# Fitting a nanobody to a charged helical surface

The target is a YCII-related domain-containing protein from a Planctomycetota bacterium. Its largely helical site sets acidic and basic side chains close together, with methionine and proline among them. A binder must cover the nonpolar patches while compensating any charged groups it takes away from water.

Target sequence: MPYFVVTIEYIQDMSVVEEHTPAHRAFSAGLKERGLLLMSGPFNPRTGGMLLLKAESVNDAVAAFEDDPFKKLDIAKYDIREWIPKVGIELFEQ

Starting nanobody (VHH): EVQLVESGGGLVQAGGSLRLSCVASGILSRLNAMAWYRQPPGNERDWVATINDDNLYYADSVKGRFTVSRDNAKNTLYLQMNSLEPEDTATYYCWDDLRNIWGQGTLVTVSS

Co-folded model of the target and the binder:
């Protein structure tokens, strides 16, 4: 099953981002419970963040974010790339 | 299990100051980002300030009056509130971004 690196870049003011961050974290926890999200976190400095997904296709990875508050409210723009892990793959699959 | 406990709230006159504390119970060996939110009576919870490493962020309504800081040795997040206004009246909550957990809140009342 393919892996995807998703990066987000905030395109609204930080106050808007912060107001919706707890809801975004709850959404991300929901993805993890569904087995789609492996890990995620913000960048430092906080210009956006990264999510690591495992999904059947790029279309499924894209669709995973339809209910994301950051997507629905246009708080961030998304870049989704299939990623082929090499070094360290044993941490995900044995 | 990590829990957050806020303290330092109370009644203060307009123009006064308060310092809020948020103590994390349990081990927080990786305090990354923490924040303060507030809920005015009868309103939604609003963002106040965030600290993430060396980066400090503030809502426009509190810039220049409030300062967020932390003491990693004491697992404590602080909010220094100066030049308080009646509009700052709210229950103040500490939030841990890593675990998406909230404290129970501490009430701040600013009288005119």
């Amino acid at each position: 099953m393919p892996y995807f690196v998703v990066t987000i870049e905030y395109i609204q003011d930080m106050s808007v981002v912060e107001e919706h961050t707890p809801a975004h974290r709850a959404f991300s926890a929901g993805l993890k419970e569904r087995g789609l999200l492996l890990m995620s976190g913000p960048f430092n400095p906080r210009t956006g963040g990264m999510l690591l997904l495992k999904a059947e296709s790029v279309n499924d990875a894209v669709a995973a974010f339809e209910d994301d508050p950051f997507k629905k409210l246009d708080i961030a723009k998304y870049d989704i790339r299939e990623w082929i892990p090499k070094v360290g793959i044993e941490l995900f699959e044995q | 299990e990590v829990q957050l406990v806020e303290s330092g709230g109370g009644l203060v006159q307009a123009g006064g100051s308060l310092r809020l504390s948020c103590v994390a119970s349990g081990i927080l060996s990786r305090l990354n980002a923490m924040a303060w939110y507030r809920q005015p009576p009868g309103n939604e919870r609003d963002w106040v300030a965030t600290i993430n490493d060396d980066n400090l962020y503030y809502a426009d309504s509190v810039k220049g009056r409030f300062t967020v800081s932390r003491d990693n040795a004491k697992n404590t997040l602080y909010l220094q509130m100066n030049s308080l206004e009646p509009e700052d009246t709210a229950t103040y909550y500490c939030w841990d971004d890593l675990r998406n957990i909230w404290g129970q809140g501490t009430l701040v009342t600013v009288s005119s």

All complexes here are models, and every binding outcome is predicted from them rather than measured. Residues are numbered sequentially along each chain, not by an antibody scheme. Swaps are always in the binder, and each mutant is built on and compared with the current lead, the best design so far.

## The CDR loops across the site

What follows from S29→F/N52→R/L56→T, in CDR1 and CDR2?

Prediction: The mutant is computed to be favorable and becomes the current lead. N52 only grazes target R46, whereas R52 packs against target E18 and R46 and forms a salt bridge with E18. The backbone of binder D97 also gains a hydrogen bond to target R25. Positions 29 and 56 make no lasting contact before or after. The new ion pair plausibly outweighs the nearby positive charge of R46, though no swap is tested alone.

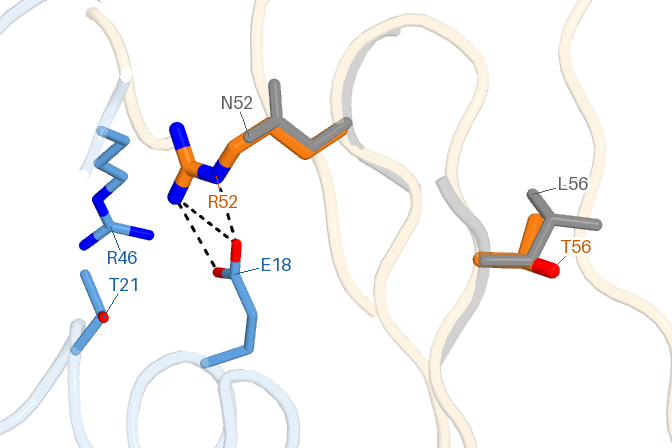
N52→R and L56→T near target E18, T21 and R46, with old side chains gray, new ones orange and target residues blue. These views use one predicted model apiece and draw its polar contacts as dashes; some don't hold up in repeat predictions, and the text doesn't count them.

How does Y57→L/W95→S/L98→V, spanning CDR2 and CDR3, fare?

Prediction: A large predicted loss, with no reliable docking. In the current lead, Y57 lies against target M14, S15 and E18, W95 covers target T21 and P22, and L98 brushes target R25. Shrinking both aromatics probably removes too much packing surface.

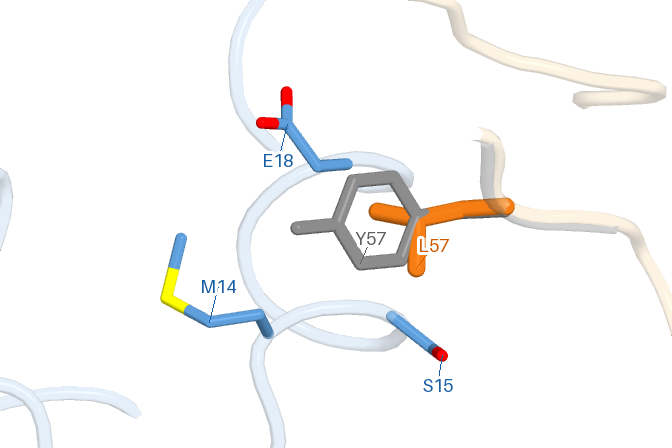
Y57→L beside target M14, S15 and E18, overlaid on the earlier pose.

What about R52→E/Y57→W/W95→I, in the same two loops?

Prediction: These swaps are predicted to be severely damaging, and the model cannot place the binder with confidence. E52 would bring a negative charge to target E18, while I95 offers target P22 no ring. Whether the larger W57 could fit on its own remains unknown.

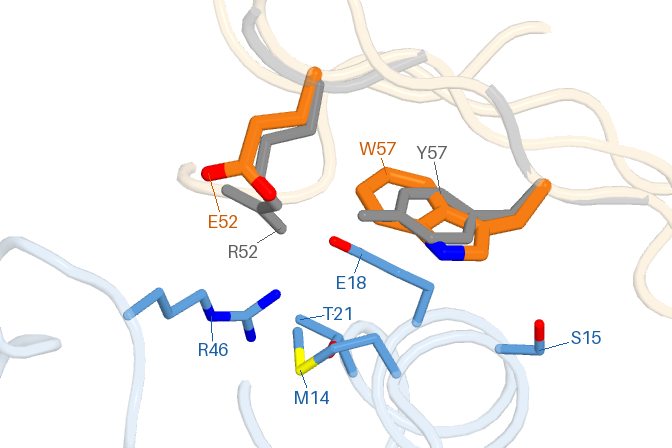
R52→E and Y57→W on the earlier pose, with target M14, S15, E18 and R46.

What does L31→D do in CDR1?

Prediction: It is predicted to improve binding and is carried forward. Neither side chain holds a steady contact with the target, but the backbone of binder L98 gains a hydrogen bond to target R25. The effect may be indirect, through loop shape; the contacts do not show how it arises.

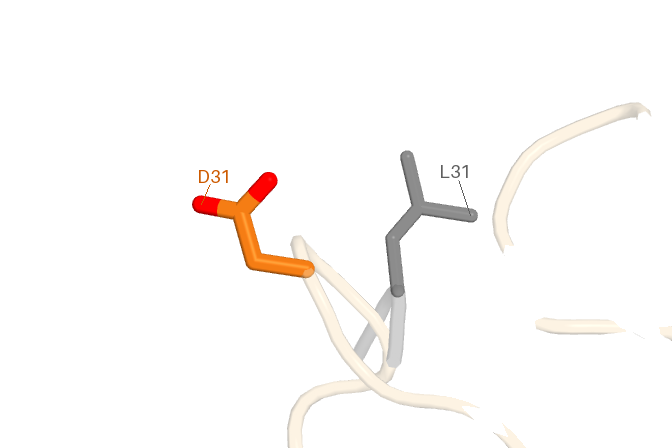
L31→D, with no target residue near enough to draw.

## CDR3 and its CDR1 and CDR2 neighbors

How does R52→N/L98→F/N100→D compare with the current lead?

Prediction: It is computed to be strongly unfavorable, yielding no dependable pose. N52 gives up the salt bridge to target E18, and the other swaps alter residues that meet target R25, L98 by its backbone and N100 by packing. The starting design docks with N52, so the CDR3 swaps probably contribute.

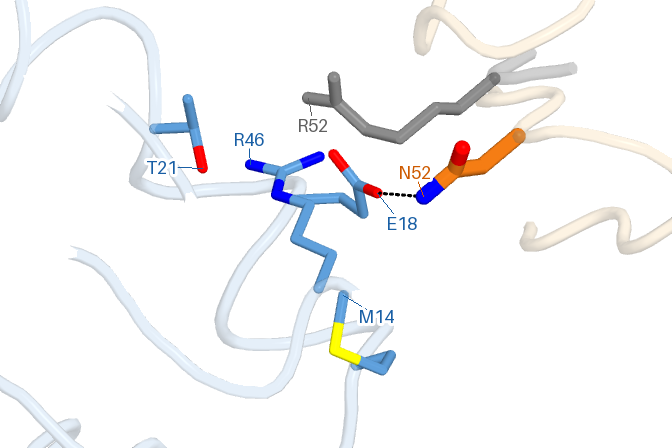
R52→N near target E18, T21 and R46.

What is expected of T50→H/W95→I/N100→V, in CDR2 and CDR3?

Prediction: The trio is predicted to impair binding greatly, leaving the binder's position unresolved. T50 ordinarily rests on target E18, where histidine may be too bulky. Isoleucine is unlikely to match the reach of W95 across target T21, P22 and R25, and valine removes the amide of N100 beside R25.

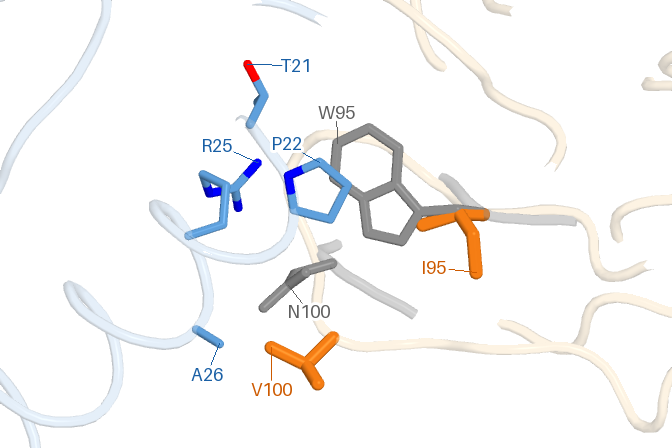
W95→I and N100→V on the earlier pose, facing target T21, P22, R25 and A26.

And A33→G/L98→D/R99→F, in CDR1 and CDR3?

Prediction: The mutant is predicted to be advantageous and takes over as the current lead. Its contacts do not explain why. The backbone hydrogen bonds from binder positions 97 and 98 to target R25 disappear, as does the light touch of R99 on R25. None of the new residues engages the target steadily, nor does the old A33. Loop conformation or overall charge might be responsible.

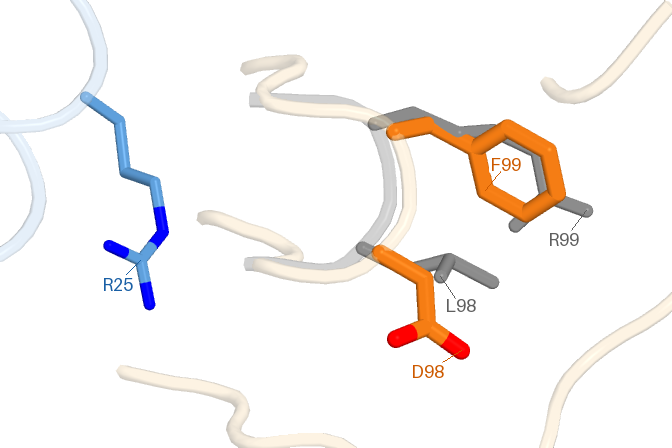
L98→D and R99→F near target R25.

## CDR2 and CDR3 around target E18 and R25

What happens with T50→S/Y57→R/D97→P?

Prediction: A large loss is predicted, and no credible complex emerges. Proline removes the salt bridge from D97 to target R25 and constrains CDR3. Serine trims the side chain resting on target E18, while arginine lacks the ring that Y57 lays beside target M14.

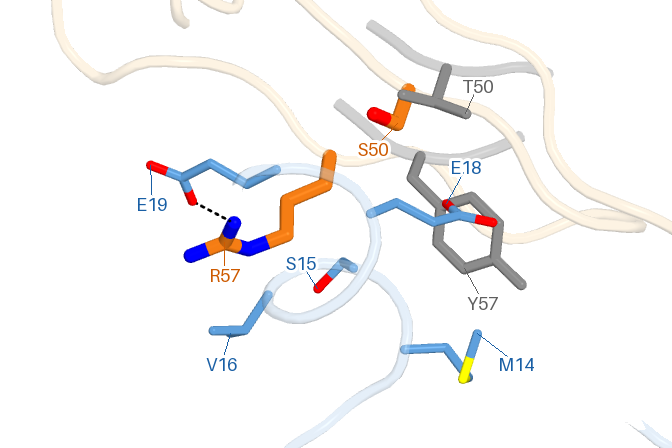
Y57→R and T50→S near target M14, S15, E18 and E19.

How do T50→Y/R52→Y/N100→I affect the complex?

Prediction: They are computed to be highly unfavorable, with no trustworthy pose. The tyrosines may crowd target E18, and neither supplies the positive charge of R52. N100 now only skims target P22, R25, A26 and A29, so isoleucine has little contact to disrupt, though its own effect is unknown.

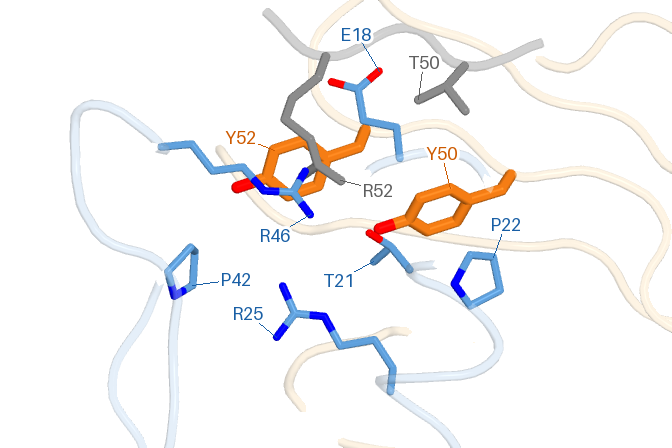
R52→Y and T50→Y near target E18, T21 and R46.

What is the outlook for T50→P/Y57→S/N100→P?

Prediction: The combination is predicted to be very damaging, and docking becomes uncertain. Serine is too short to reproduce the packing of Y57 on target M14, S15 and E18. Each proline removes a backbone NH and may distort the binder, at T50 beside target E18 or at N100 on the rim.

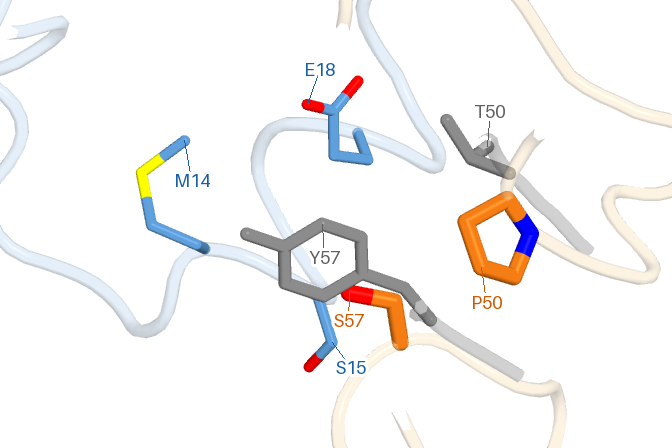
Y57→S and T50→P on the earlier pose, beside target M14, S15 and E18.

Where does R52→Y/D97→E/N100→R leave the design?

Prediction: It is predicted to impair binding sharply, with no settled placement. Y52 cannot form an ion pair with target E18. E97 keeps its negative charge but has a longer reach, and R100 would put a positive charge near target R25. Their separate costs are unknown.

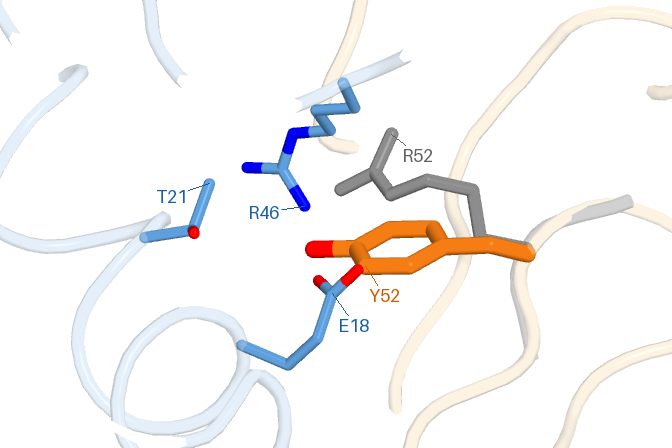
R52→Y on the earlier pose, with target E18, T21 and R46.

What comes of R52→T/Y57→F/D97→Y?

Prediction: Another large predicted loss, again without a reliable pose. The binder gives up its charged partners for both target E18 and R25. F57 keeps a ring and drops only the hydroxyl, but the accompanying swaps obscure whether that matters.

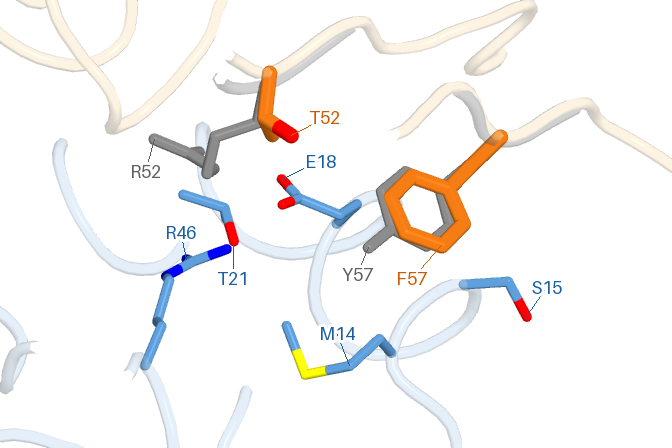
Y57→F and R52→T on the earlier pose, near target M14, S15, E18 and R46.

What does D97→Y do alone?

Prediction: It is computed to be unfavorable, though less so than the preceding triple. Y97 packs against target T21, R25 and P42, and its backbone hydrogen-bonds to R25, but the salt bridge is gone. Broader packing apparently does not make up for leaving that arginine without its counter-charge.

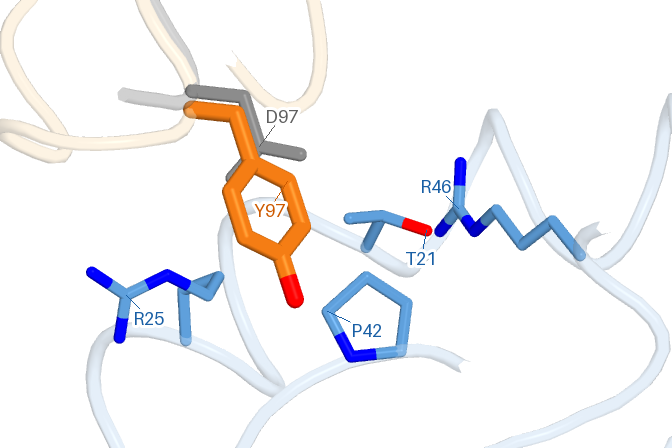
D97→Y among target T21, R25, P42 and R46.

How does the binder respond to T50→K/W95→V/N100→L?

Prediction: The mutant is predicted to be heavily damaging and cannot be docked convincingly. Lysine could in principle pair with target E18, but it is much longer than T50, and binder R52 already serves that role. Valine would leave much of the W95 footprint on target T21, P22 and R25 bare, which leucine at the rim seems unable to offset.

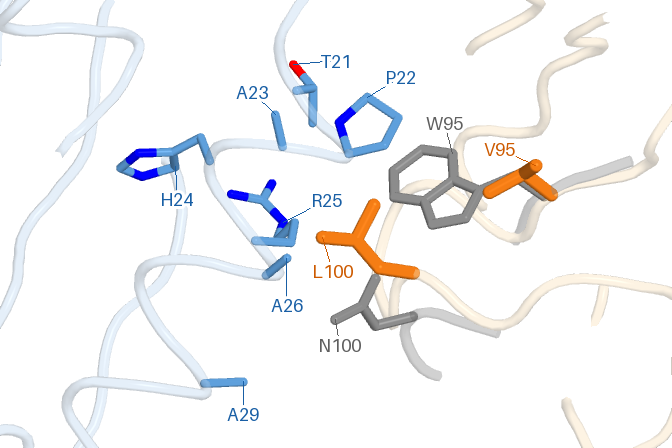
N100→L and W95→V on the earlier pose, along target T21, P22, R25, A26 and A29.

What is the effect of Y57→R/D97→S/N100→D?

Prediction: It is computed to be markedly unfavorable, with no clear binding orientation. The ring beside target M14 and the D97 salt bridge to target R25 are both removed. Adding an acid at position 100, also near R25, does not rescue this combination.

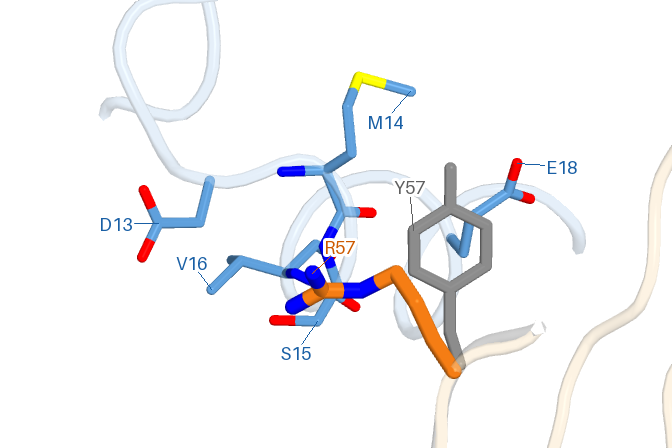
Y57→R on the earlier pose, near target D13, M14, S15 and E18.

And R52→E/D97→L/N100→Y?

Prediction: These swaps are predicted to impair binding severely, and the pose is undetermined. E52 would face the like charge of target E18, and L97 offers target R25 only hydrocarbon. A larger ring at peripheral position 100 apparently cannot compensate.

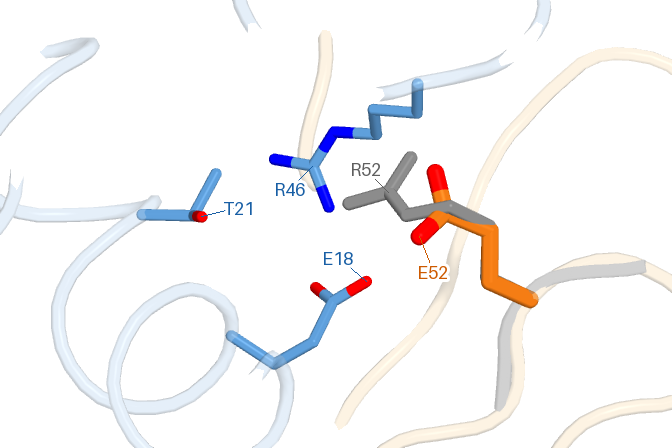
R52→E on the earlier pose, with target E18, T21 and R46.

How does R52→D/N55→D/T56→L, all within CDR2, turn out?

Prediction: A large predicted loss, although a pose is retained. D52 forms a salt bridge with target R46 but sits against the like charge of target E18, reversing the arrangement of R52. Positions 55 and 56 have no stable contact either way. This suggests that E18 is the more useful charge to complement, although the other swaps may share the blame.

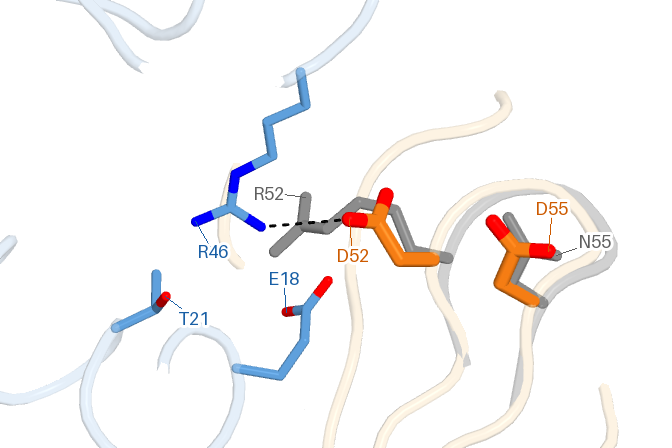
R52→D and N55→D, shown with target E18, T21 and R46.

## The aromatic contacts along the helices

What does W95→F do in CDR3?

Prediction: This single swap is predicted to be strongly damaging. F95 still packs on target P22 but loses the contacts tryptophan makes with target T21 and R25. The breadth of the indole seems to matter beyond aromaticity alone, consistent with the poor predictions for mutants carrying serine, isoleucine or valine here.

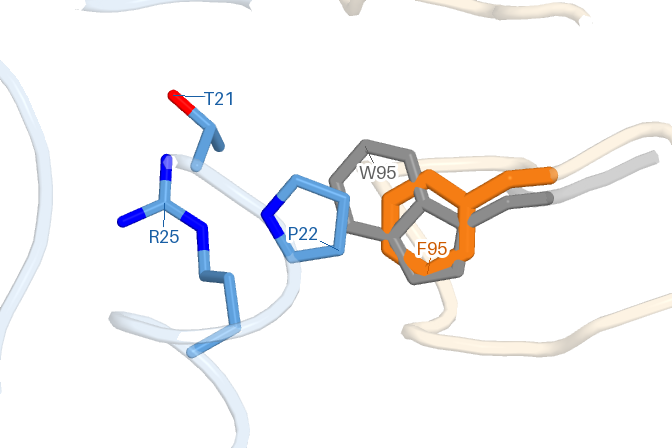
W95→F facing target T21, P22 and R25.

What does Y57→G do in CDR2?

Prediction: It is computed to be very unfavorable. Glycine loses the packing on target M14, S15 and E18, and the surrounding contacts shift. Binder Y37 moves its hydrogen bond from the backbone of target E19 to that of E18. Binder W47 gains packing on E18 as R52 loses it, and binder D46 approaches the like charge of E19. Y57 thus appears to help position the whole binder.

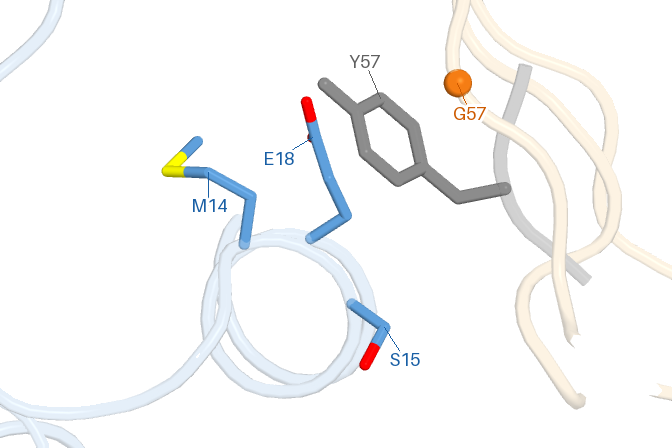
Y57→G beside target M14, S15 and E18.

## What this surface asks of a binder

The best design carries S29→F/L31→D/A33→G/N52→R/L56→T/L98→D/R99→F. It is predicted to bind far better than the start, with moderate confidence in the modeled interface.

Final sequence: EVQLVESGGGLVQAGGSLRLSCVASGILFRDNGMAWYRQPPGNERDWVATIRDDNTYYADSVKGRFTVSRDNAKNTLYLQMNSLEPEDTATYYCWDDDFNIWGQGTLVTVSS

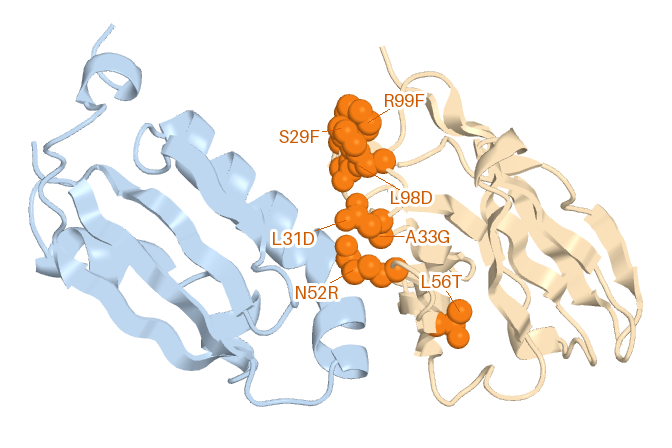
The final complex, with the target pale blue, the binder pale orange and side chains changed from the start as orange spheres.

The predictions favor aromatic packing combined with matched charges. The firmest evidence comes from single swaps: binder position 95 favors tryptophan across target T21, P22 and R25, position 57 favors tyrosine over an empty space beside target M14, S15 and E18, and position 97 favors aspartate over tyrosine opposite target R25. Arginine at 52, paired with target E18, and compact threonine at 50 are also favored, though only combined swaps test them.

The binder's framework completes the modeled interface, with Y37 and W102 on target P22, W47 on target S15 and E19, and a hydrogen bond from Y37 to the E19 backbone. These positions are never varied.

The models argue against shrinking the aromatics at 57 and 95, placing an acid at 52, or trading the charge at 97 for bulk. Every mutant that alters several of these core positions at once is a large predicted loss. The predicted gains keep the aromatics and D97 intact, and each includes changes at loop positions with little or no direct target contact.